The target is the Nmd3 N-terminal domain-containing protein from the DPANN group.

Target sequence: MKKERHFGYYEAILQLREVNQDVLEFSLDEIEKRNVSIAKAVKLKTGVDYYLSDQQFTKALGKKLQKKFGGQLVVTAKLFGVRKGKEVYRVTVLFRVIHVKRGDTISYQGEEWLVKAITKHISAFNEHTKKKIHIQFKDARKIKVIS

Starting antibody Fv, numbered sequentially along each chain: VH: QVQLVQSGAEVKKPGASVKVSCKASGYTFEFSYMSWVRQAPGQGLEWMGVIGHSGKTHYAQKLQGRVTMTTDTSTSTAYMELRSLRSDDTAVYYCARVFDAAMDVWGQGTTVTVSS VL: DIQMTQSPSSLSASVGDRVTITCRASEDIDLYLSWYQQKPGKAPKLLIYAINQLQTGVPSRFSGSGSGTDFTLTISSLQPEDFATYYCQQSRNGFTFGQGTKLEIK

Computed backbone of the complex, before any changes:
Amino acid sequence: MKKERHFGYYEAILQLREVNQDVLEFSLDEIEKRNVSIAKAVKLKTGVDYYLSDQQFTKALGKKLQKKFGGQLVVTAKLFGVRKGKEVYRVTVLFRVIHVKRGDTISYQGEEWLVKAITKHISAFNEHTKKKIHIQFKDARKIKVIS
Amino acid sequence: QVQLVQSGAEVKKPGASVKVSCKASGYTFEFSYMSWVRQAPGQGLEWMGVIGHSGKTHYAQKLQGRVTMTTDTSTSTAYMELRSLRSDDTAVYYCARVFDAAMDVWGQGTTVTVSS
Amino acid sequence: DIQMTQSPSSLSASVGDRVTITCRASEDIDLYLSWYQQKPGKAPKLLIYAINQLQTGVPSRFSGSGSGTDFTLTISSLQPEDFATYYCQQSRNGFTFGQGTKLEIK
């Protein structure tokens, strides 16, 4: 913690959802390596929130997580207050692991699909019907991985 | 549910020491700051000091040299020891979790009475 | 040390009244101002942090305002459970509480 910061300081929240041990360890290793402070951690049934002292670091970590593990990344900002006429924002970085990867065969809505790409959604192809589908990350829990 | 539970009341003589415990539950103690605040009978709140997750402390100047704050992360417990007690140390002693520069959760308080 | 001065020291009011309590810091404390409520025999309870941020579970009749060195806690319509002592606190450098404002039923 820097001398001019107050106790329990944070300027960003890293929200990790549907993550495994590898994601957690990577996140904590990055935080420690960059000497970023954790002001609070909130453990949830489906994940954890880390309140972090560095906004730019947190945004960058979210991008690294998405690149390394795949999944949904959402960055939002919320007005926290006004300081000397300037607006002060705090950032929330949500990273949700999607447990489906390119090349998987999945069951979704009663059909079997081959996953072709994972970008801002899950793109899949039904080899029998020749149809394509885009599955939103919010619906990923409705997917069963067959292979 | 976040909860801070403090040790029981103490009666001490002048010159003695007191050590108050504060057991935390319902949150990740490892990443938190704990502050201690006291309140003499009929008086306002007086901040005593704060201890961070690394064990780093910052004490109120008035108490520097007489107070020691420690933590035991294995039991999620914070401790405050006040030495060389005087009658004007009679107070209720509170632990409080610090988050974002505010004391957002408080223990129930521990009454310490110093009398000859 | 940063000194915090509350005004008034005590106040009598009736249920339904609008109440204002002020707090002055001896120097600029940026956003680092909190308000606490304390009832007799109980621990303080955080109401407001960072000047105007309402703590979870605190009724919306409580609000905070101010900047720099001058801050105000407002209760828009007093309820019976609001009769208590109120403290402001700076957290820019260490922590310092105001001397308290006792709010009594008229």
């Amino acid at each position: 913690m820097k001398k001019e910061r107050h106790f329990g300081y944070y300027e960003a929240i890293l929200q990790l959802r549907e993550v495994n041990q590898d994601v957690l360890e990577f996140s904590l290793d990055e935080i420690e390596k960059r000497n970023v402070s954790i002001a609070k951690a909130v453990k949830l049934k489906t994940g954890v929130d880390y309140y972090l002292s560095d906004q730019q670091f947190t945004k960058a970590l979210g991008k690294k997580l998405q690149k390394k593990f795949g999944g949904q990344l959402v960055v939002t900002a919320k007005l926290f207050g006004v300081r000397k006429g300037k607006e002060v924002y705090r950032v929330t970085v949500l990273f949700r692991v999607i447990h489906v990867k390119r090349g998987d065969t999945i069951s979704y809505q009663g059909e079997e699909w081959l996953v072709k790409a994972i970008t801002k959604h899950i793109s899949a192809f039904n080899e029998h019907t020749k149809k394509k589908i885009h599955i939103q990350f919010k619906d990923a829990r409705k997917i069963k991985v067959i292979s | 549910q976040v909860q801070l539970v403090q040790s029981g009341a103490e009666v001490k003589k002048p010159g003695a020491s007191v050590k108050v415990s504060c057991k935390a539950s319902g949150y990740t103690f490892e990443f938190s700051y704990m502050s201690w605040v006291r309140q003499a009978p009929g008086q306002g709140l007086e901040w005593m000091g704060v201890i961070g997750h690394s064990g780093k402390t910052h004490y109120a100047q008035k108490l520097q040299g007489r107070v020691t704050m420690t933590t035991d992360t294995s039991t999620s417990t914070a401790y405050m020891e006040l030495r060389s007690l005087r009658s004007d140390d009679t107070a209720v002693y509170y632990c409080a979790r610090v988050f974002d520069a505010a004391m957002d959760v408080w223990g129930q308080g521990t009454t310490v009475t110093v009398s000859s | 040390d940063i000194q915090m001065t509350q005004s008034p020291s005590s106040l009598s009011a009736s249920v339904g009244d609008r109440v204002t309590i002020t707090c002055r810091a001896s120097e600029d404390i940026d956003l680092y101002l909190s308000w606490y409520q304390q009832k007799p025999g109980k621990a303080p309870k955080l109401l407001i942090y960072a000047i105007n941020q309402l703590q979870t579970g605190v009724p919306s009749r409580f609000s905070g305002s101010g900047s720099g060195t001058d801050f105000t806690l407002t209760i828009s319509s007093l309820q019976p459970e609001d009769f208590a002592t109120y403290y402001c606190q700076q957290s820019r450098n260490g922590f310092t509480f105001g001397q308290g404002t006792k709010l009594e039923i008229k």

Every structure and outcome here comes from computational prediction, not from an experiment.

## Light L33I

Problem: What does light L33I, in CDR-L1, do?

Solution: It is predicted to be neutral. Neither isomer keeps a steady contact with the target, so moving the side chain's branch point seems to matter little. The parent stays.

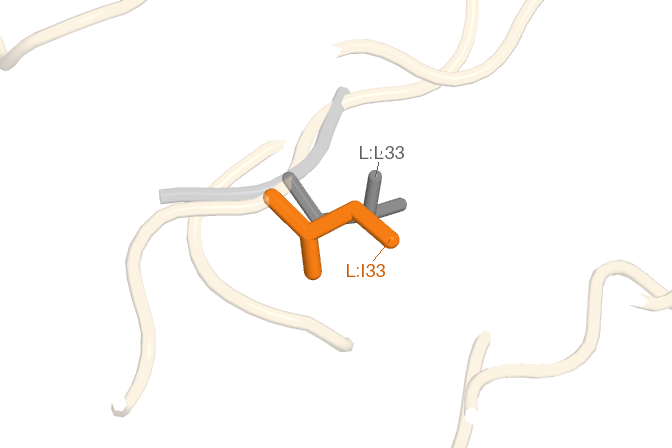
Light L33I, with the old side chain gray and the new one orange; target residues, blue in close-ups, are too distant to appear. Here and below, any dashes link polar atoms that lie close in one sampled model; some don't hold up in repeat predictions, and the text doesn't count them.

## Heavy F31A

Problem: How does heavy F31A, in CDR-H1, fare?

Solution: The mutant ranks lower and is dropped. The phenylalanine rests against target I38 and A41, whereas the alanine cannot be placed with confidence. A methyl group is probably too small to cover this hydrophobic patch.

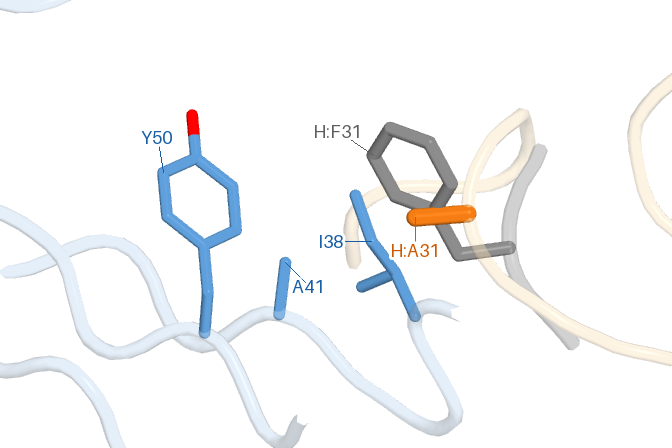
Heavy F31A, with target I38, A41 and Y50.

## Light S91R

Problem: What follows from light S91R, in CDR-L3?

Solution: The ranking hardly moves, and the parent is kept. Serine only grazes target H6, while arginine lies against it and forms a hydrogen bond. Heavy T28 also gains a hydrogen bond to the backbone of target A41.

Losses may offset these gains: light L31 leaves target R83, and hydrogen bonds disappear from light Y32 to target H6 and from light Q53 to the backbone of target F80.

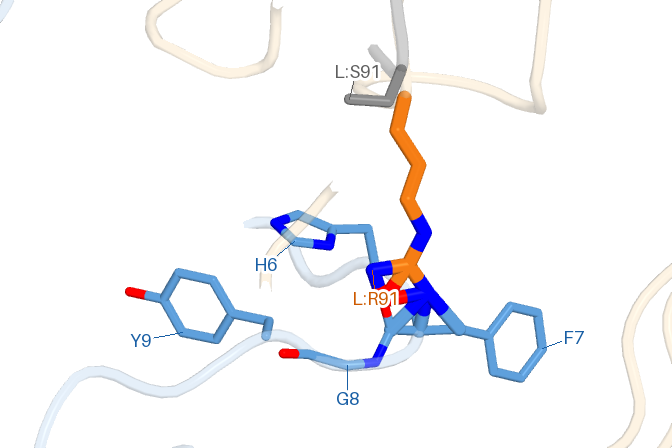
Light S91R, with target H6, F7, G8 and Y9.

## Light Q53E

Problem: Light Q53E puts a negative charge in CDR-L2. What is the effect?

Solution: The mutation is predicted to be neutral and is not kept. Glutamine sits against target F80 and hydrogen-bonds to its backbone, while glutamate merely brushes it. Light L31 also loses its packing with target R83. These contacts appear to contribute little.

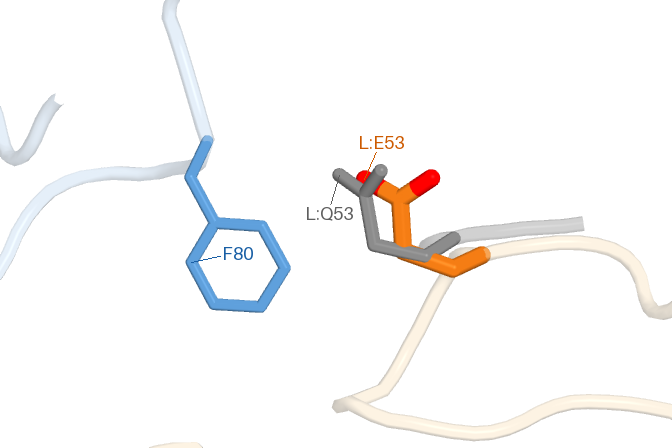
Light Q53E, with target F80.

## Heavy R97M

Problem: Heavy R97M removes a positive charge from CDR-H3. How does it rank?

Solution: It ranks about level with the parent, which stays. Arginine lies near the similarly charged target K40, and methionine has no lasting target contact. Any relief of repulsion may be small, or balanced by light L31 losing contact with target F80.

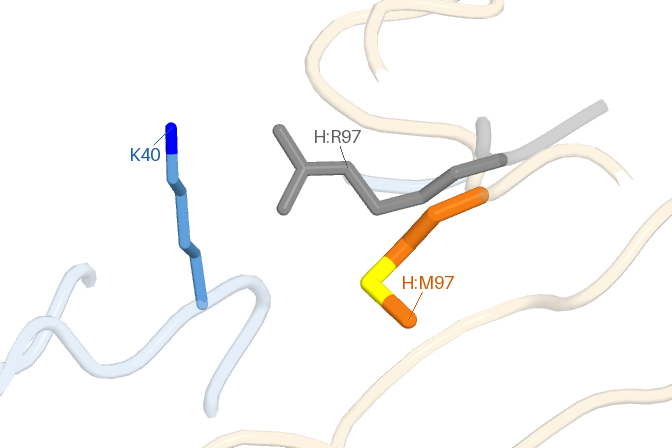
Heavy R97M, with target K40.

## Heavy A101F

Problem: What happens with heavy A101F, in CDR-H3?

Solution: The modelled interface deteriorates, so alanine stays. It fits against target H6 and shares a backbone hydrogen bond with target F7. Phenylalanine has no reliable modelled position, but a plausible inference is that its ring crowds the closely paired backbones.

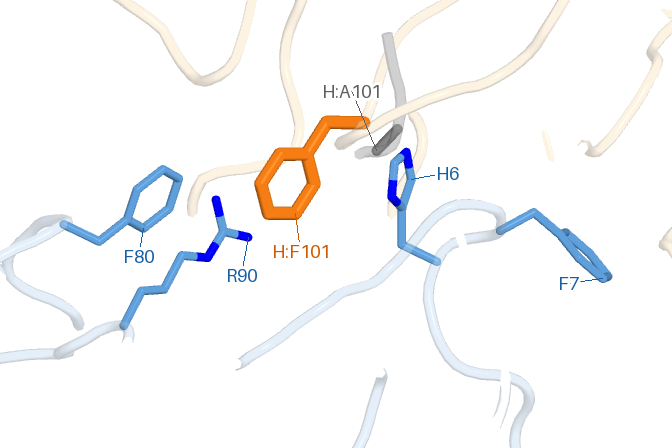
Heavy A101F, with target H6, F7, F80 and R90.

## Heavy H53N

Problem: How does heavy H53N, in CDR-H2, compare with the parent?

Solution: The two rank alike, and the parent is retained. Histidine and asparagine both just skim target I38, which suggests a peripheral position where either polar side chain serves.

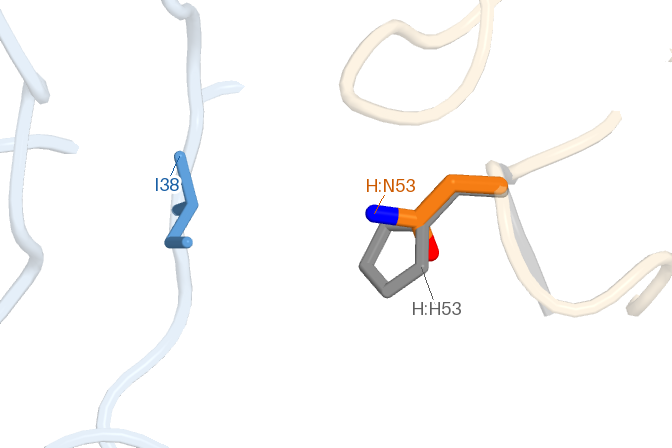
Heavy H53N, with target I38.

## Heavy T28I

Problem: What does heavy T28I, in CDR-H1, do?

Solution: The modelled interface improves, and this mutant becomes the parent. Threonine scarcely reaches target A41 and K43, whereas isoleucine settles along the target strand at A41, V42 and K43. Its larger, nonpolar side chain probably suits the two hydrophobic residues and the lysine's hydrocarbon stem.

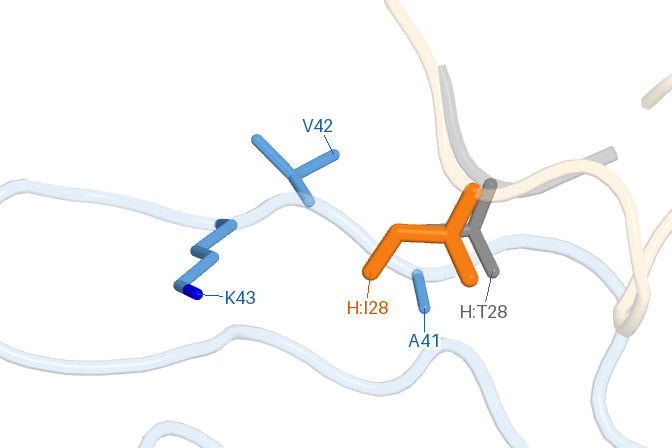
Heavy T28I, with target A41, V42 and K43.

## Heavy F31V

Problem: Heavy F31V exchanges one hydrophobic residue for another in CDR-H1. What results?

Solution: The mutation is predicted to be deleterious and is discarded. Valine touches target K40 in place of phenylalanine's partners, target I38 and A41. Hydrophobicity alone seems insufficient: like alanine, valine lacks the ring's reach.

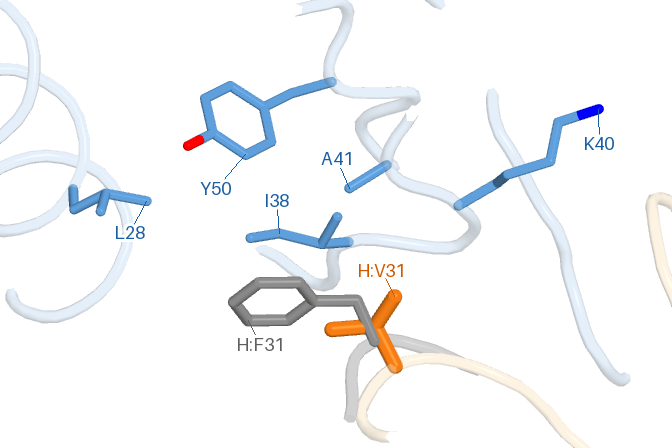
Heavy F31V, with target L28, I38, K40, A41 and Y50.

## Light F95V

Problem: How does light F95V, in CDR-L3, fare?

Solution: The ranking is essentially unchanged, so the parent stays. Both side chains pack against target F7. Heavy W47 gains contact with that ring as heavy Y33 loses it, suggesting that the surrounding pocket can adjust to a smaller residue.

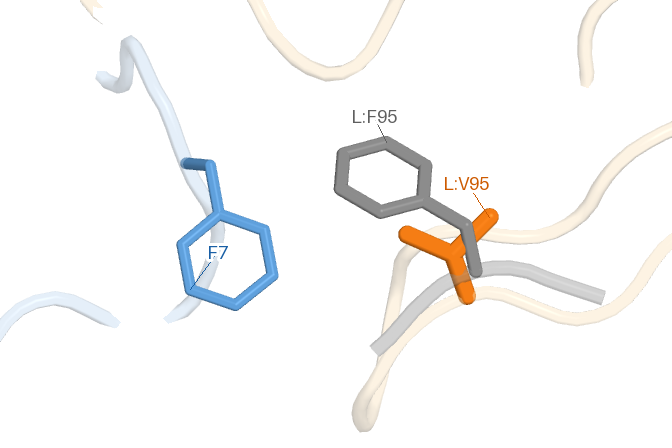
Light F95V, with target F7.

## Heavy F31T

Problem: What is the effect of heavy F31T, in CDR-H1?

Solution: The mutant ranks far lower and is dropped. Phenylalanine covers target I38 and A41, while threonine's placement is uncertain. Threonine is about valine's size but carries a hydroxyl, so it probably adds unsuitable polarity to insufficient reach.

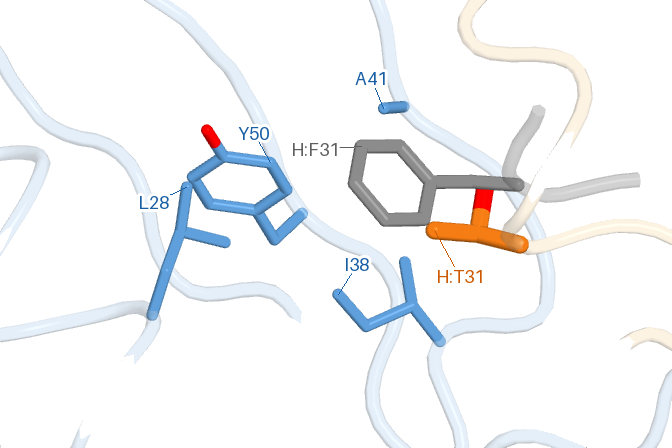
Heavy F31T, with target L28, I38, A41 and Y50.

## Heavy F99Y

Problem: Heavy F99Y adds a hydroxyl in CDR-H3. What follows?

Solution: The modelled interface deteriorates, and phenylalanine is retained. It contacts target Y10, A39, K40 and Y51, of which tyrosine keeps only Y10 and K40. The hydroxyl may be hard to bury, displacing the ring.

Elsewhere, light Y32 gains packing with target Y9 but loses the hydrogen bond it makes to target R83 in this parent. Heavy R97 is no longer close to target K40.

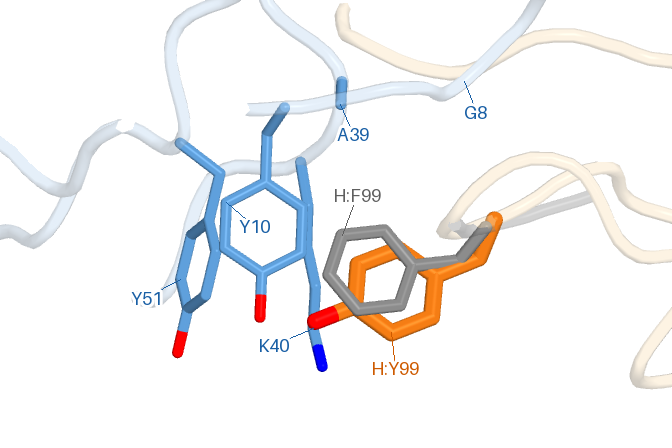
Heavy F99Y, with target G8, Y10, A39, K40 and Y51.

## Heavy S54G

Problem: Where does heavy S54G, in CDR-H2, rank?

Solution: It ranks higher and joins heavy T28I in the parent. Neither serine nor glycine steadily touches the target, and target F80 loses both its packing with light A50 and its backbone hydrogen bond with light Q53. The contacts do not explain the gain, though glycine might allow a more favorable loop shape.

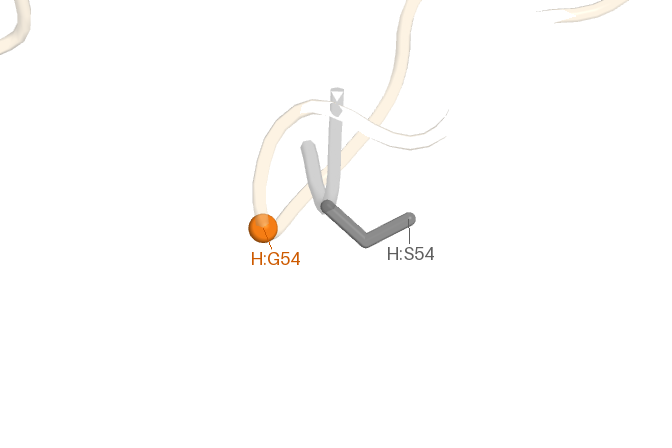
Heavy S54G, with no target residue near enough to draw.

## Light Y32F

Problem: Light Y32F removes a hydroxyl from CDR-L1. What follows?

Solution: The mutation is predicted to be beneficial and is carried forward. Tyrosine lies against target H6 and hydrogen-bonds to target R83. Phenylalanine gives up that bond but contacts both target H6 and Y9, while light R92 gains a backbone hydrogen bond with target R5. The less polar ring may seat this target loop better.

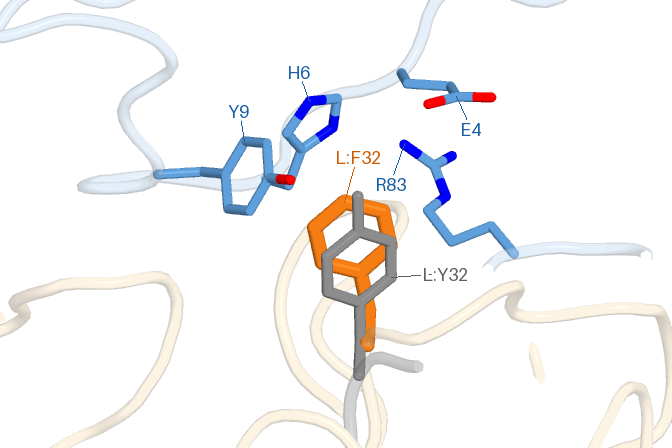
Light Y32F, with target E4, H6, Y9 and R83.

## What the predictions favor

The best design combines heavy T28I, heavy S54G and light Y32F. It ranks far higher than the start, and its interface is modelled with confidence.

Final sequence: VH: QVQLVQSGAEVKKPGASVKVSCKASGYIFEFSYMSWVRQAPGQGLEWMGVIGHGGKTHYAQKLQGRVTMTTDTSTSTAYMELRSLRSDDTAVYYCARVFDAAMDVWGQGTTVTVSS VL: DIQMTQSPSSLSASVGDRVTITCRASEDIDLFLSWYQQKPGKAPKLLIYAINQLQTGVPSRFSGSGSGTDFTLTISSLQPEDFATYYCQQSRNGFTFGQGTKLEIK

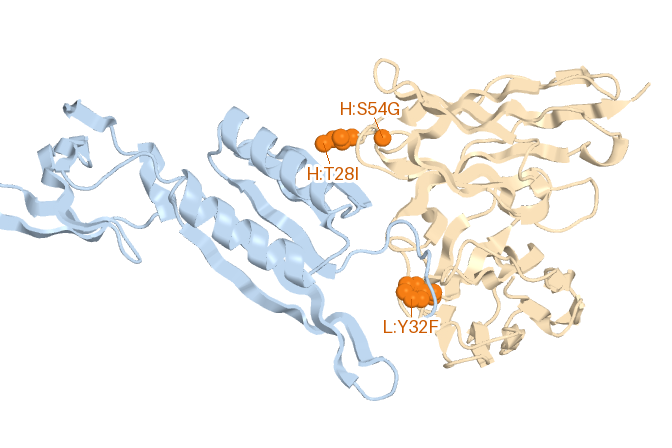
The final complex, with the target pale blue, the binder pale orange and the mutated side chains as orange spheres.

Along the target's strands, the predictions favor sizeable nonpolar side chains. Heavy I28 covers target A41 to K43. Heavy F31 meets target L28, I38, A41 and Y50, and heavy F99 meets target Y10, A39, K40 and Y51.

At the target's N-terminal loop, they favor phenylalanine at light 32 and a small residue at heavy 101, where heavy D100 and A101 pair with the target backbone. Target F7 sits among heavy Y33, V50, H58 and V98 and light F95, where valine also serves. Away from the contacts, glycine is preferred to serine at heavy 54.

Modelled salt bridges join heavy D100 to target R90, light D30 to target R83 and light R92 to target E4, although no mutant tests them directly.

The predictions argue against small or polar residues at heavy 31, a ring hydroxyl at heavy 99 and bulk at heavy 101. The charge changes tried at light 53, light 91 and heavy 97 bring no predicted gain.